# A helical minibinder against a RidA family protein

The starting design was a 91-residue minibinder that laid two helices against a RidA family protein from Burkholderiales.

Target sequence: MNQIERIPTPMPVPFSKAVRAGGFLFLSGQLAMNADASIVEGDITVQTRVVLERIAATLQELGSGMGDVVKTTVWLGNLDDFAAFNDEYRKHFTAGLPARSTVEAKLYRDAKVEIEVTAFAPGR

Starting binder: SRTERLIAKYEAQLEVLNAERNPFVQEKQALQAQVLALDDDDKDDKKRIKELIAQIFKAENKLIKVIRKQNPVKGKLRRAERRLERERRGQ

The binder's first helix ran from Gln60 and Glu61, on a target helix, past the target's strand residue Lys17 to its loop at Pro8 and Pro10. The second touched target loops at Pro10, Met11, Asn34 and Ala35, followed the target helix from Glu53 to Gln60, and reached another loop at Ala95.

All structures and changes in binding described here were predicted by computer, and none was measured experimentally. Each variant was built on, and compared with, the best design so far, called the incumbent.

## 1. Gln32Tyr and Ala54Leu

Binder Gln32, in the first helix, rested on target Pro10 and hydrogen-bonded to Lys17, while binder Ala54, in the second, grazed target Ala35. The double mutant ranked far lower. It could not be placed reliably on the target, so no contacts explain the result. Added bulk at either position may have disturbed the fit.

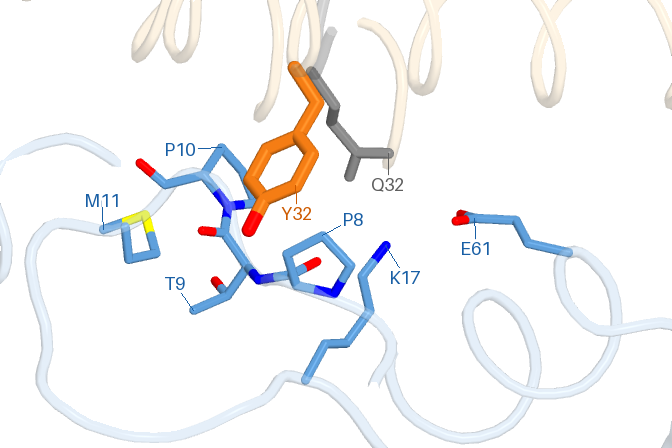
Gln32Tyr laid onto the earlier pose, with the old side chain gray, the new one orange and target residues, including Pro10, Lys17 and Glu61, blue. These views use one predicted model apiece and draw its polar contacts as dashes; the discussion ignores those that don't recur across predictions.

## 2. Arg21Ala

Arg21, in the binder's first helix, lay against target Gln60 and hydrogen-bonded to it. With alanine there, the modelled interaction became much stronger, and the variant became the incumbent. Ala21 scarcely reached Gln60, binder Ile67 lost contact with that residue, and binder Ile53 gained target Ala35. The long arginine may have hindered the seating of the helices despite its hydrogen bond.

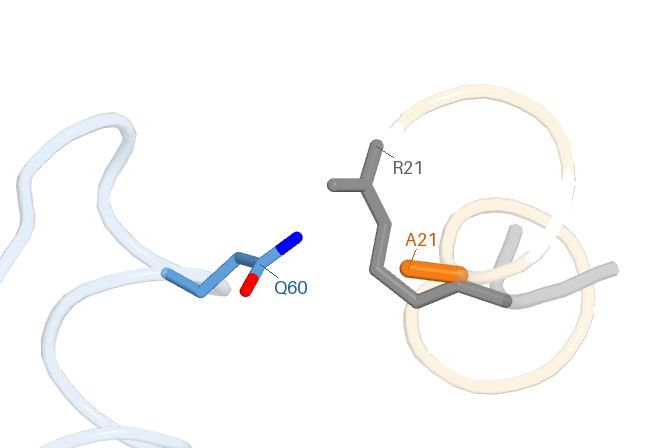
Arg21Ala beside target Gln60.

## 3. Phe57Ile

From the binder's second helix, Phe57 spanned the target's loop residues Asn34 and Ala35 and its helical Arg54. Isoleucine ranked far below the incumbent. Of these partners it kept only Ala35, and packing by binder Gln32, Ile53 and Glu60 also diminished. A shorter, branched side chain probably could not bridge loop and helix as the flat ring had.

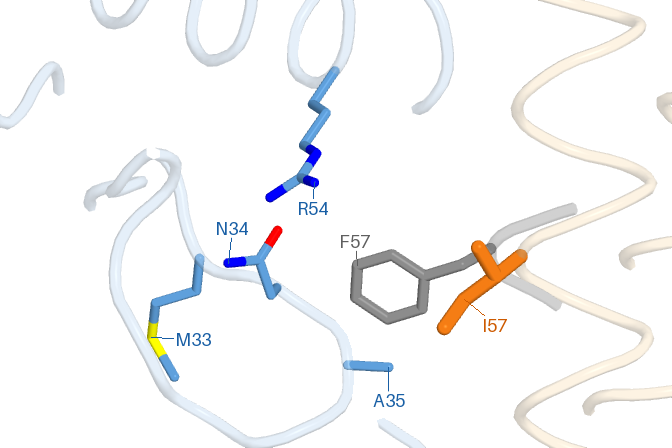
Phe57Ile with target Met33, Asn34, Ala35 and Arg54.

## 4. Lys28Tyr and Ile64Phe

Lys28, in the binder's first helix, formed a salt bridge with target Glu61, and Ile64, in the second, leaned on target Glu53. Making both aromatic greatly weakened the modelled interaction. No dependable binding arrangement emerged. Tyrosine cannot supply the lysine's charge, and phenylalanine may have crowded the target helix, but the two effects were not separated.

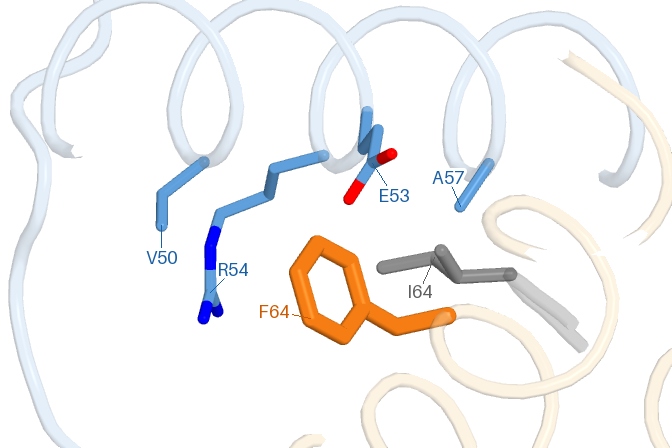
Ile64Phe with target Val50, Glu53, Arg54 and Ala57.

## 5. Glu60Asn

Binder Glu60, in the second helix, touched target Ala57 and formed a salt bridge with Arg54, but lay near the target's similarly charged Glu61. Asparagine left the ranking essentially unchanged, and the incumbent stayed. Asn60 only brushed target Arg54 and Ala57, while binder Ile64 gained contact with Arg54. Relief from repulsion may have offset the lost attraction.

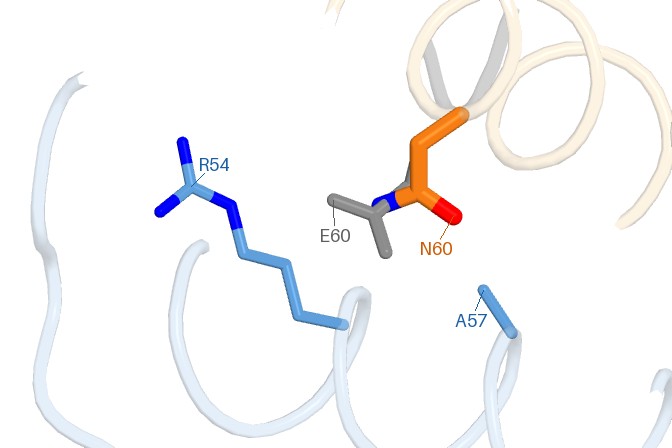
Glu60Asn opposite target Arg54 and Ala57.

## 6. Val35Tyr and Arg78Met

Val35, in the binder's first helix, sat on target Pro10, and Arg78, far along the second, met target Ala95. This variant ranked lower. Met78 preserved the Ala95 contact, and Tyr35 extended past target Pro10 to Met11, hydrogen-bonding to its backbone. However, binder Gln32 lost its packing on Pro10, as did binder Ile53 on Met11. The tyrosine may have gained contacts at its neighbours' expense.

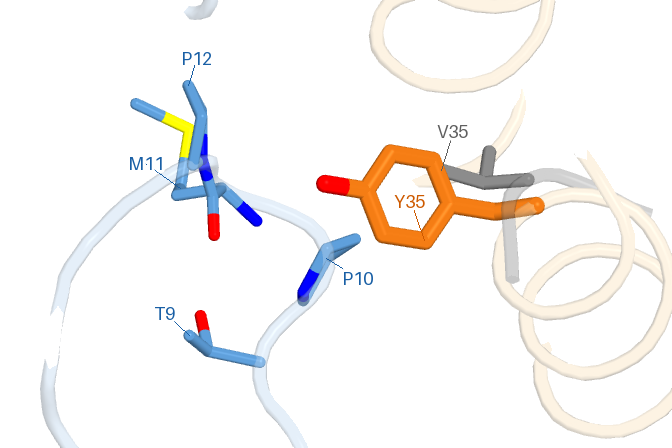
Val35Tyr beside target Thr9, Pro10, Met11 and Pro12.

## 7. Gln32Met and Leu36Phe

Binder Gln32 contacted target Pro10 and Lys17, and binder Leu36, one turn along, touched target Pro8. The variant ranked about level with the incumbent and was not kept. Met32 stayed on Pro10 without the hydrogen bond to Lys17, while Phe36 covered target Pro8, Thr9 and Pro10. Broader nonpolar contact may have balanced the polar loss.

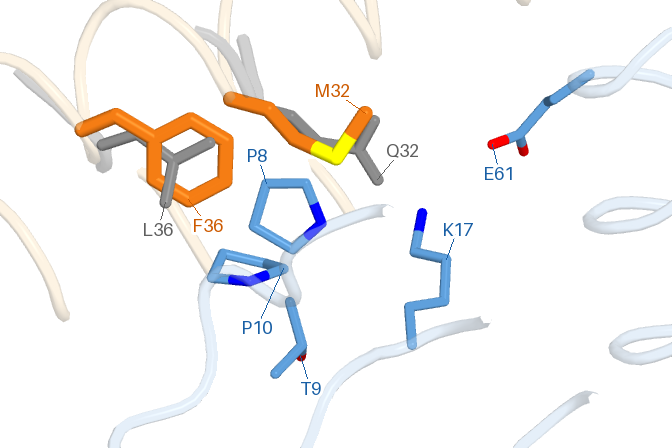
Leu36Phe and Gln32Met with target Pro8, Thr9, Pro10, Lys17 and Glu61.

## 8. Ala21Ile and Leu63Phe

Binder Ala21 lay just within reach of target Gln60, and Leu63, in the binder's second helix, rested on target Ala57. Enlarging both made the modelled interaction much weaker. Ile21 still made little contact, whereas Phe63 spread across target Ala57, Gln60 and Glu61. Binder Glu60 lost packing against target Arg54, and binder Ile67 against target Ala56. The ring may have wedged the helices apart, though renewed bulk at binder position 21 could also have contributed.

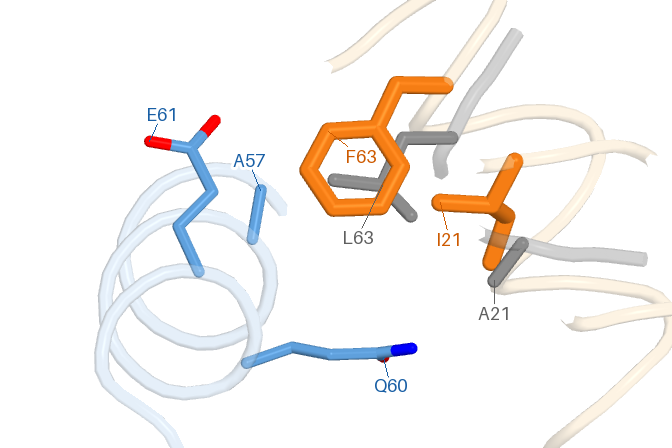
Leu63Phe and Ala21Ile with target Ala57, Gln60 and Glu61.

## 9. Ile64Trp

Binder Ile64, which lay against target Glu53, was now mutated alone. Tryptophan ranked far lower, and the binder had no trustworthy placement. Together with the earlier variant containing Ile64Phe, this suggested that the target helix left little room for an aromatic ring here.

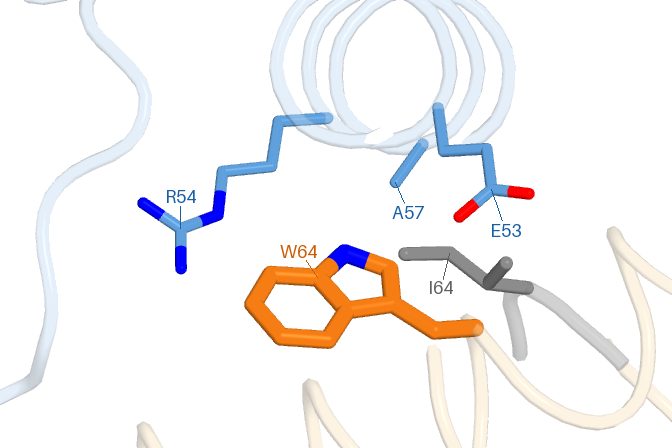
Ile64Trp with target Glu53, Arg54 and Ala57.

## 10. Gly75Ala

Gly75, in the binder's second helix, made glancing contact with the target's loop residue Thr94. The modelled interaction was about as strong with alanine, and glycine was retained. The added methyl group settled against Thr94, apparently tolerated but too small a gain to matter.

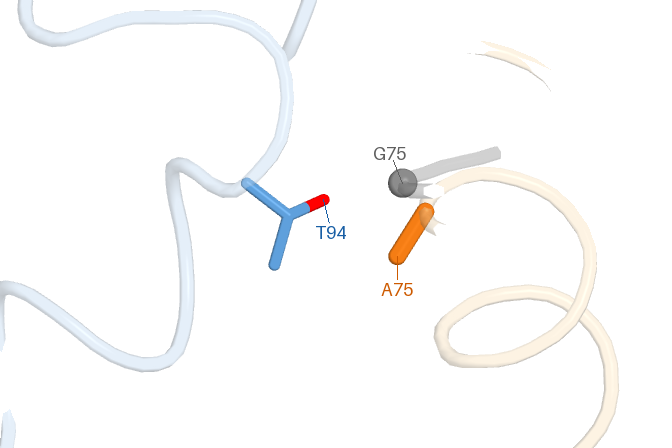
Gly75Ala beside target Thr94.

## 11. Glu60Phe and Lys74Arg

Binder Glu60 paired with target Arg54 and touched Ala57, while binder Lys74, further along the same helix, had no consistent partner. The variant fell far down the ranking. Phe60 lay on target Arg54 and Ala57 without a salt bridge, and Arg74 skimmed target Thr94. Binder Phe57 lost its contact with Arg54. Since asparagine had removed the same salt bridge harmlessly, the new ring's bulk was a likelier cause than the lost charge, although Lys74Arg was not tested alone.

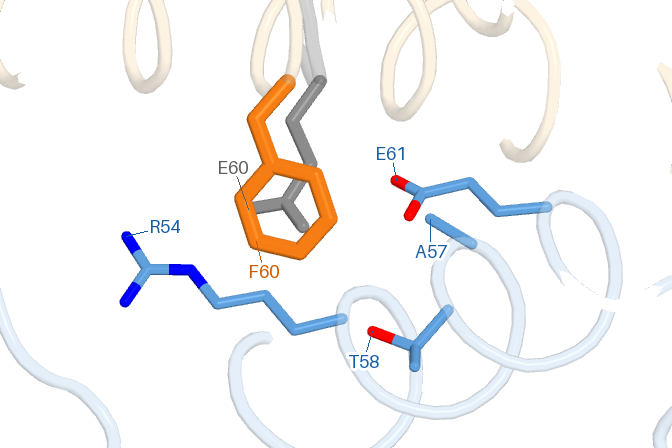
Glu60Phe with target Arg54, Ala57, Thr58 and Glu61.

## 12. Gln32Glu and Asp40Pro

Binder Gln32 touched target Pro10 and hydrogen-bonded to Lys17, and Asp40, in a binder loop, lightly touched target Pro12. The modelled interaction grew stronger, and both mutations were carried forward. Glu32 kept the Pro10 contact and formed a salt bridge with Lys17, despite the nearby negative charge of target Glu61. Pro40 had no lasting target contact. The charge pair was a plausible source of the gain, but proline might also have helped by stiffening the loop.

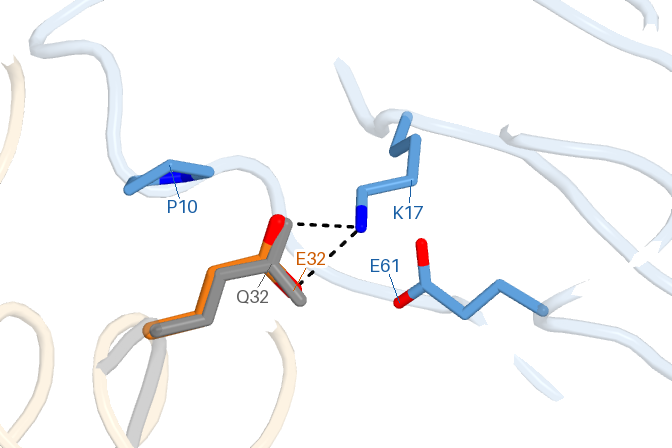
Gln32Glu with target Pro10, Lys17 and Glu61.

## 13. Gln29Tyr and Val35Phe

In the incumbent's first helix, Gln29 lay against target Glu61 and hydrogen-bonded to its backbone, while binder Val35 touched target Pro10. The aromatic pair ranked lower. Tyr29 reproduced the glutamine's contacts, and Phe35 covered target Thr9 and Pro10. Yet binder Val25 lost its packing on Glu61, and binder Glu32 on Pro10. As with Val35Tyr, a ring at this position may have displaced a neighbour from the proline.

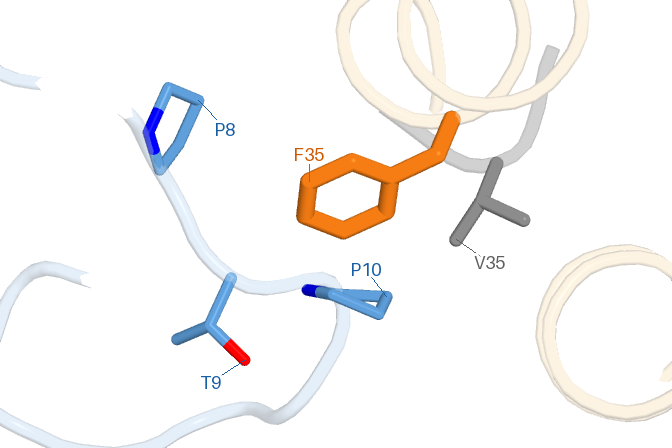
Val35Phe beside target Pro8, Thr9 and Pro10.

## 14. Glu32Lys and Phe57Asp

Binder Glu32 paired with target Lys17, and binder Phe57 lay across target Asn34, Ala35 and Arg54. Replacing both weakened the modelled interaction. Lys32 found a salt bridge with target Glu61 but sat near the positive Lys17, and Asp57 made no persistent contact. Both charge repulsion and loss of the ring could have contributed, and new hydrogen bonds from binder Asn71 to target Lys91 and Thr94 evidently did not compensate.

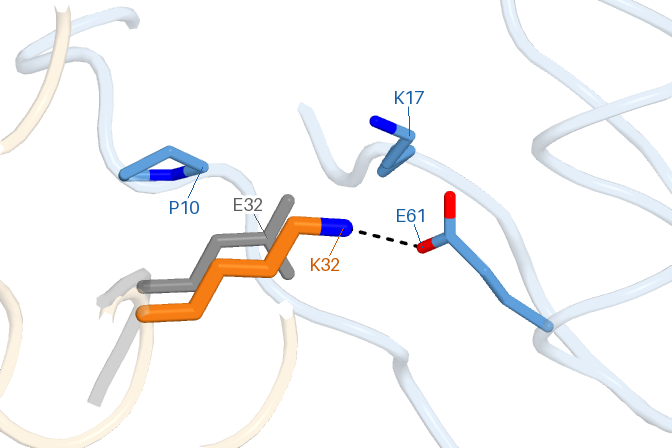
Glu32Lys with target Pro10, Lys17 and Glu61.

## 15. Val35Ala and Arg78Tyr

Binder Val35 and Arg78 still rested on target Pro10 and Ala95, respectively. This variant ranked higher and became the incumbent. Binder Ala35 kept the Pro10 contact, which binder Leu36 gained and Ile56 lost. Tyr78 covered target Ala95 and Gly96, and binder Asn71 gained hydrogen bonds to target Lys91 and Thr94. The smaller residue may have eased the fit at one loop while the ring broadened contact at the other, but neither mutation was tested alone.

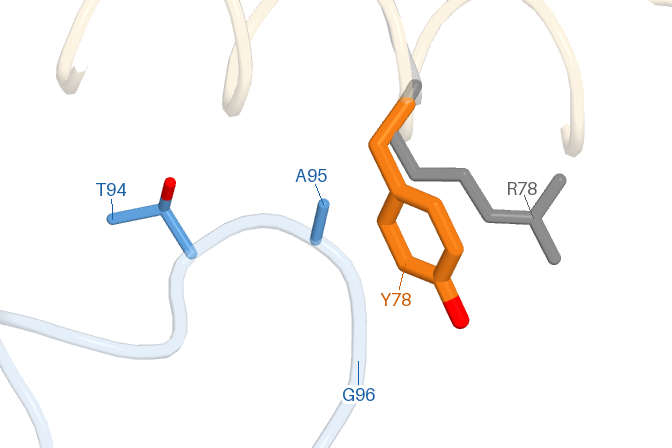
Arg78Tyr beside target Thr94, Ala95 and Gly96.

## 16. Ile53Tyr and Tyr78Ser

In the binder's second helix, Ile53 nestled among target Pro10, Met11 and Ala35, and Tyr78 lay over target Ala95 and Gly96. With both replaced, the modelled interaction was weaker. Tyr53 no longer touched Pro10, Ser78 reached only Ala95, and binder Asn71 lost its recently gained hydrogen bonds. Poorer packing at either site could account for the decline.

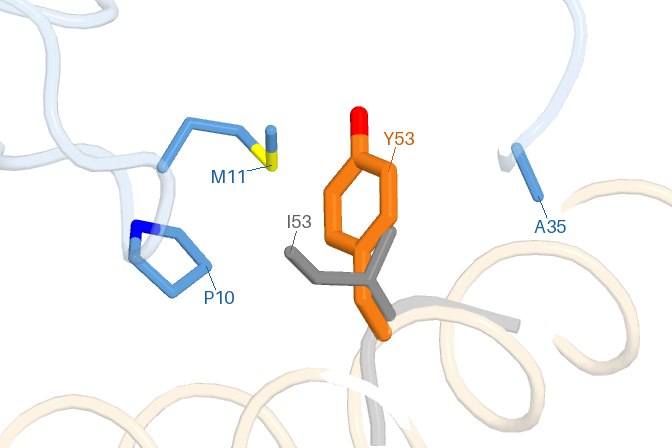
Ile53Tyr with target Pro10, Met11 and Ala35.

## The final design and the target's preferences

The best design was variant 15, which carried Arg21Ala, Gln32Glu, Val35Ala, Asp40Pro and Arg78Tyr. It ranked far above the start, and its interface was predicted with confidence.

Final binder: SRTERLIAKYEAQLEVLNAEANPFVQEKQALEAQALALDPDDKDDKKRIKELIAQIFKAENKLIKVIRKQNPVKGKLYRAERRLERERRGQ

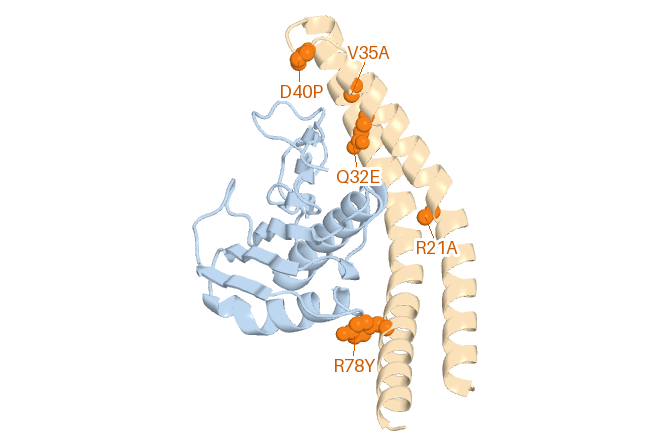
The final complex, with the target pale blue, the binder pale orange and side chains that differ from the start shown as orange spheres.

On the binder's first helix, the predictions favored alanine at position 21, opposite target Gln60, the only gain traced to a single mutation. They also favored designs with complementary charges, binder Lys28 facing target Glu61 and binder Glu32 facing target Lys17, and with a small residue at binder position 35 against target Pro10. These last preferences rested on paired mutations.

On the second helix, the predictions favored the ring of Phe57 between target loop and helix, and aliphatic side chains at binder positions 53, 63 and 64. Tyrosine at position 78, over target Ala95 and Gly96, accompanied a higher rank, while position 60 accepted either glutamate or asparagine.

The changes to avoid were removal of the Phe57 ring and aromatic bulk at binder position 64. Designs with rings at binder positions 28, 29, 32, 35, 53, 60 or 63 also ranked lower, although each carried another mutation. Overall, the predictions favored side chains that fitted the target while leaving their neighbours room to reach it.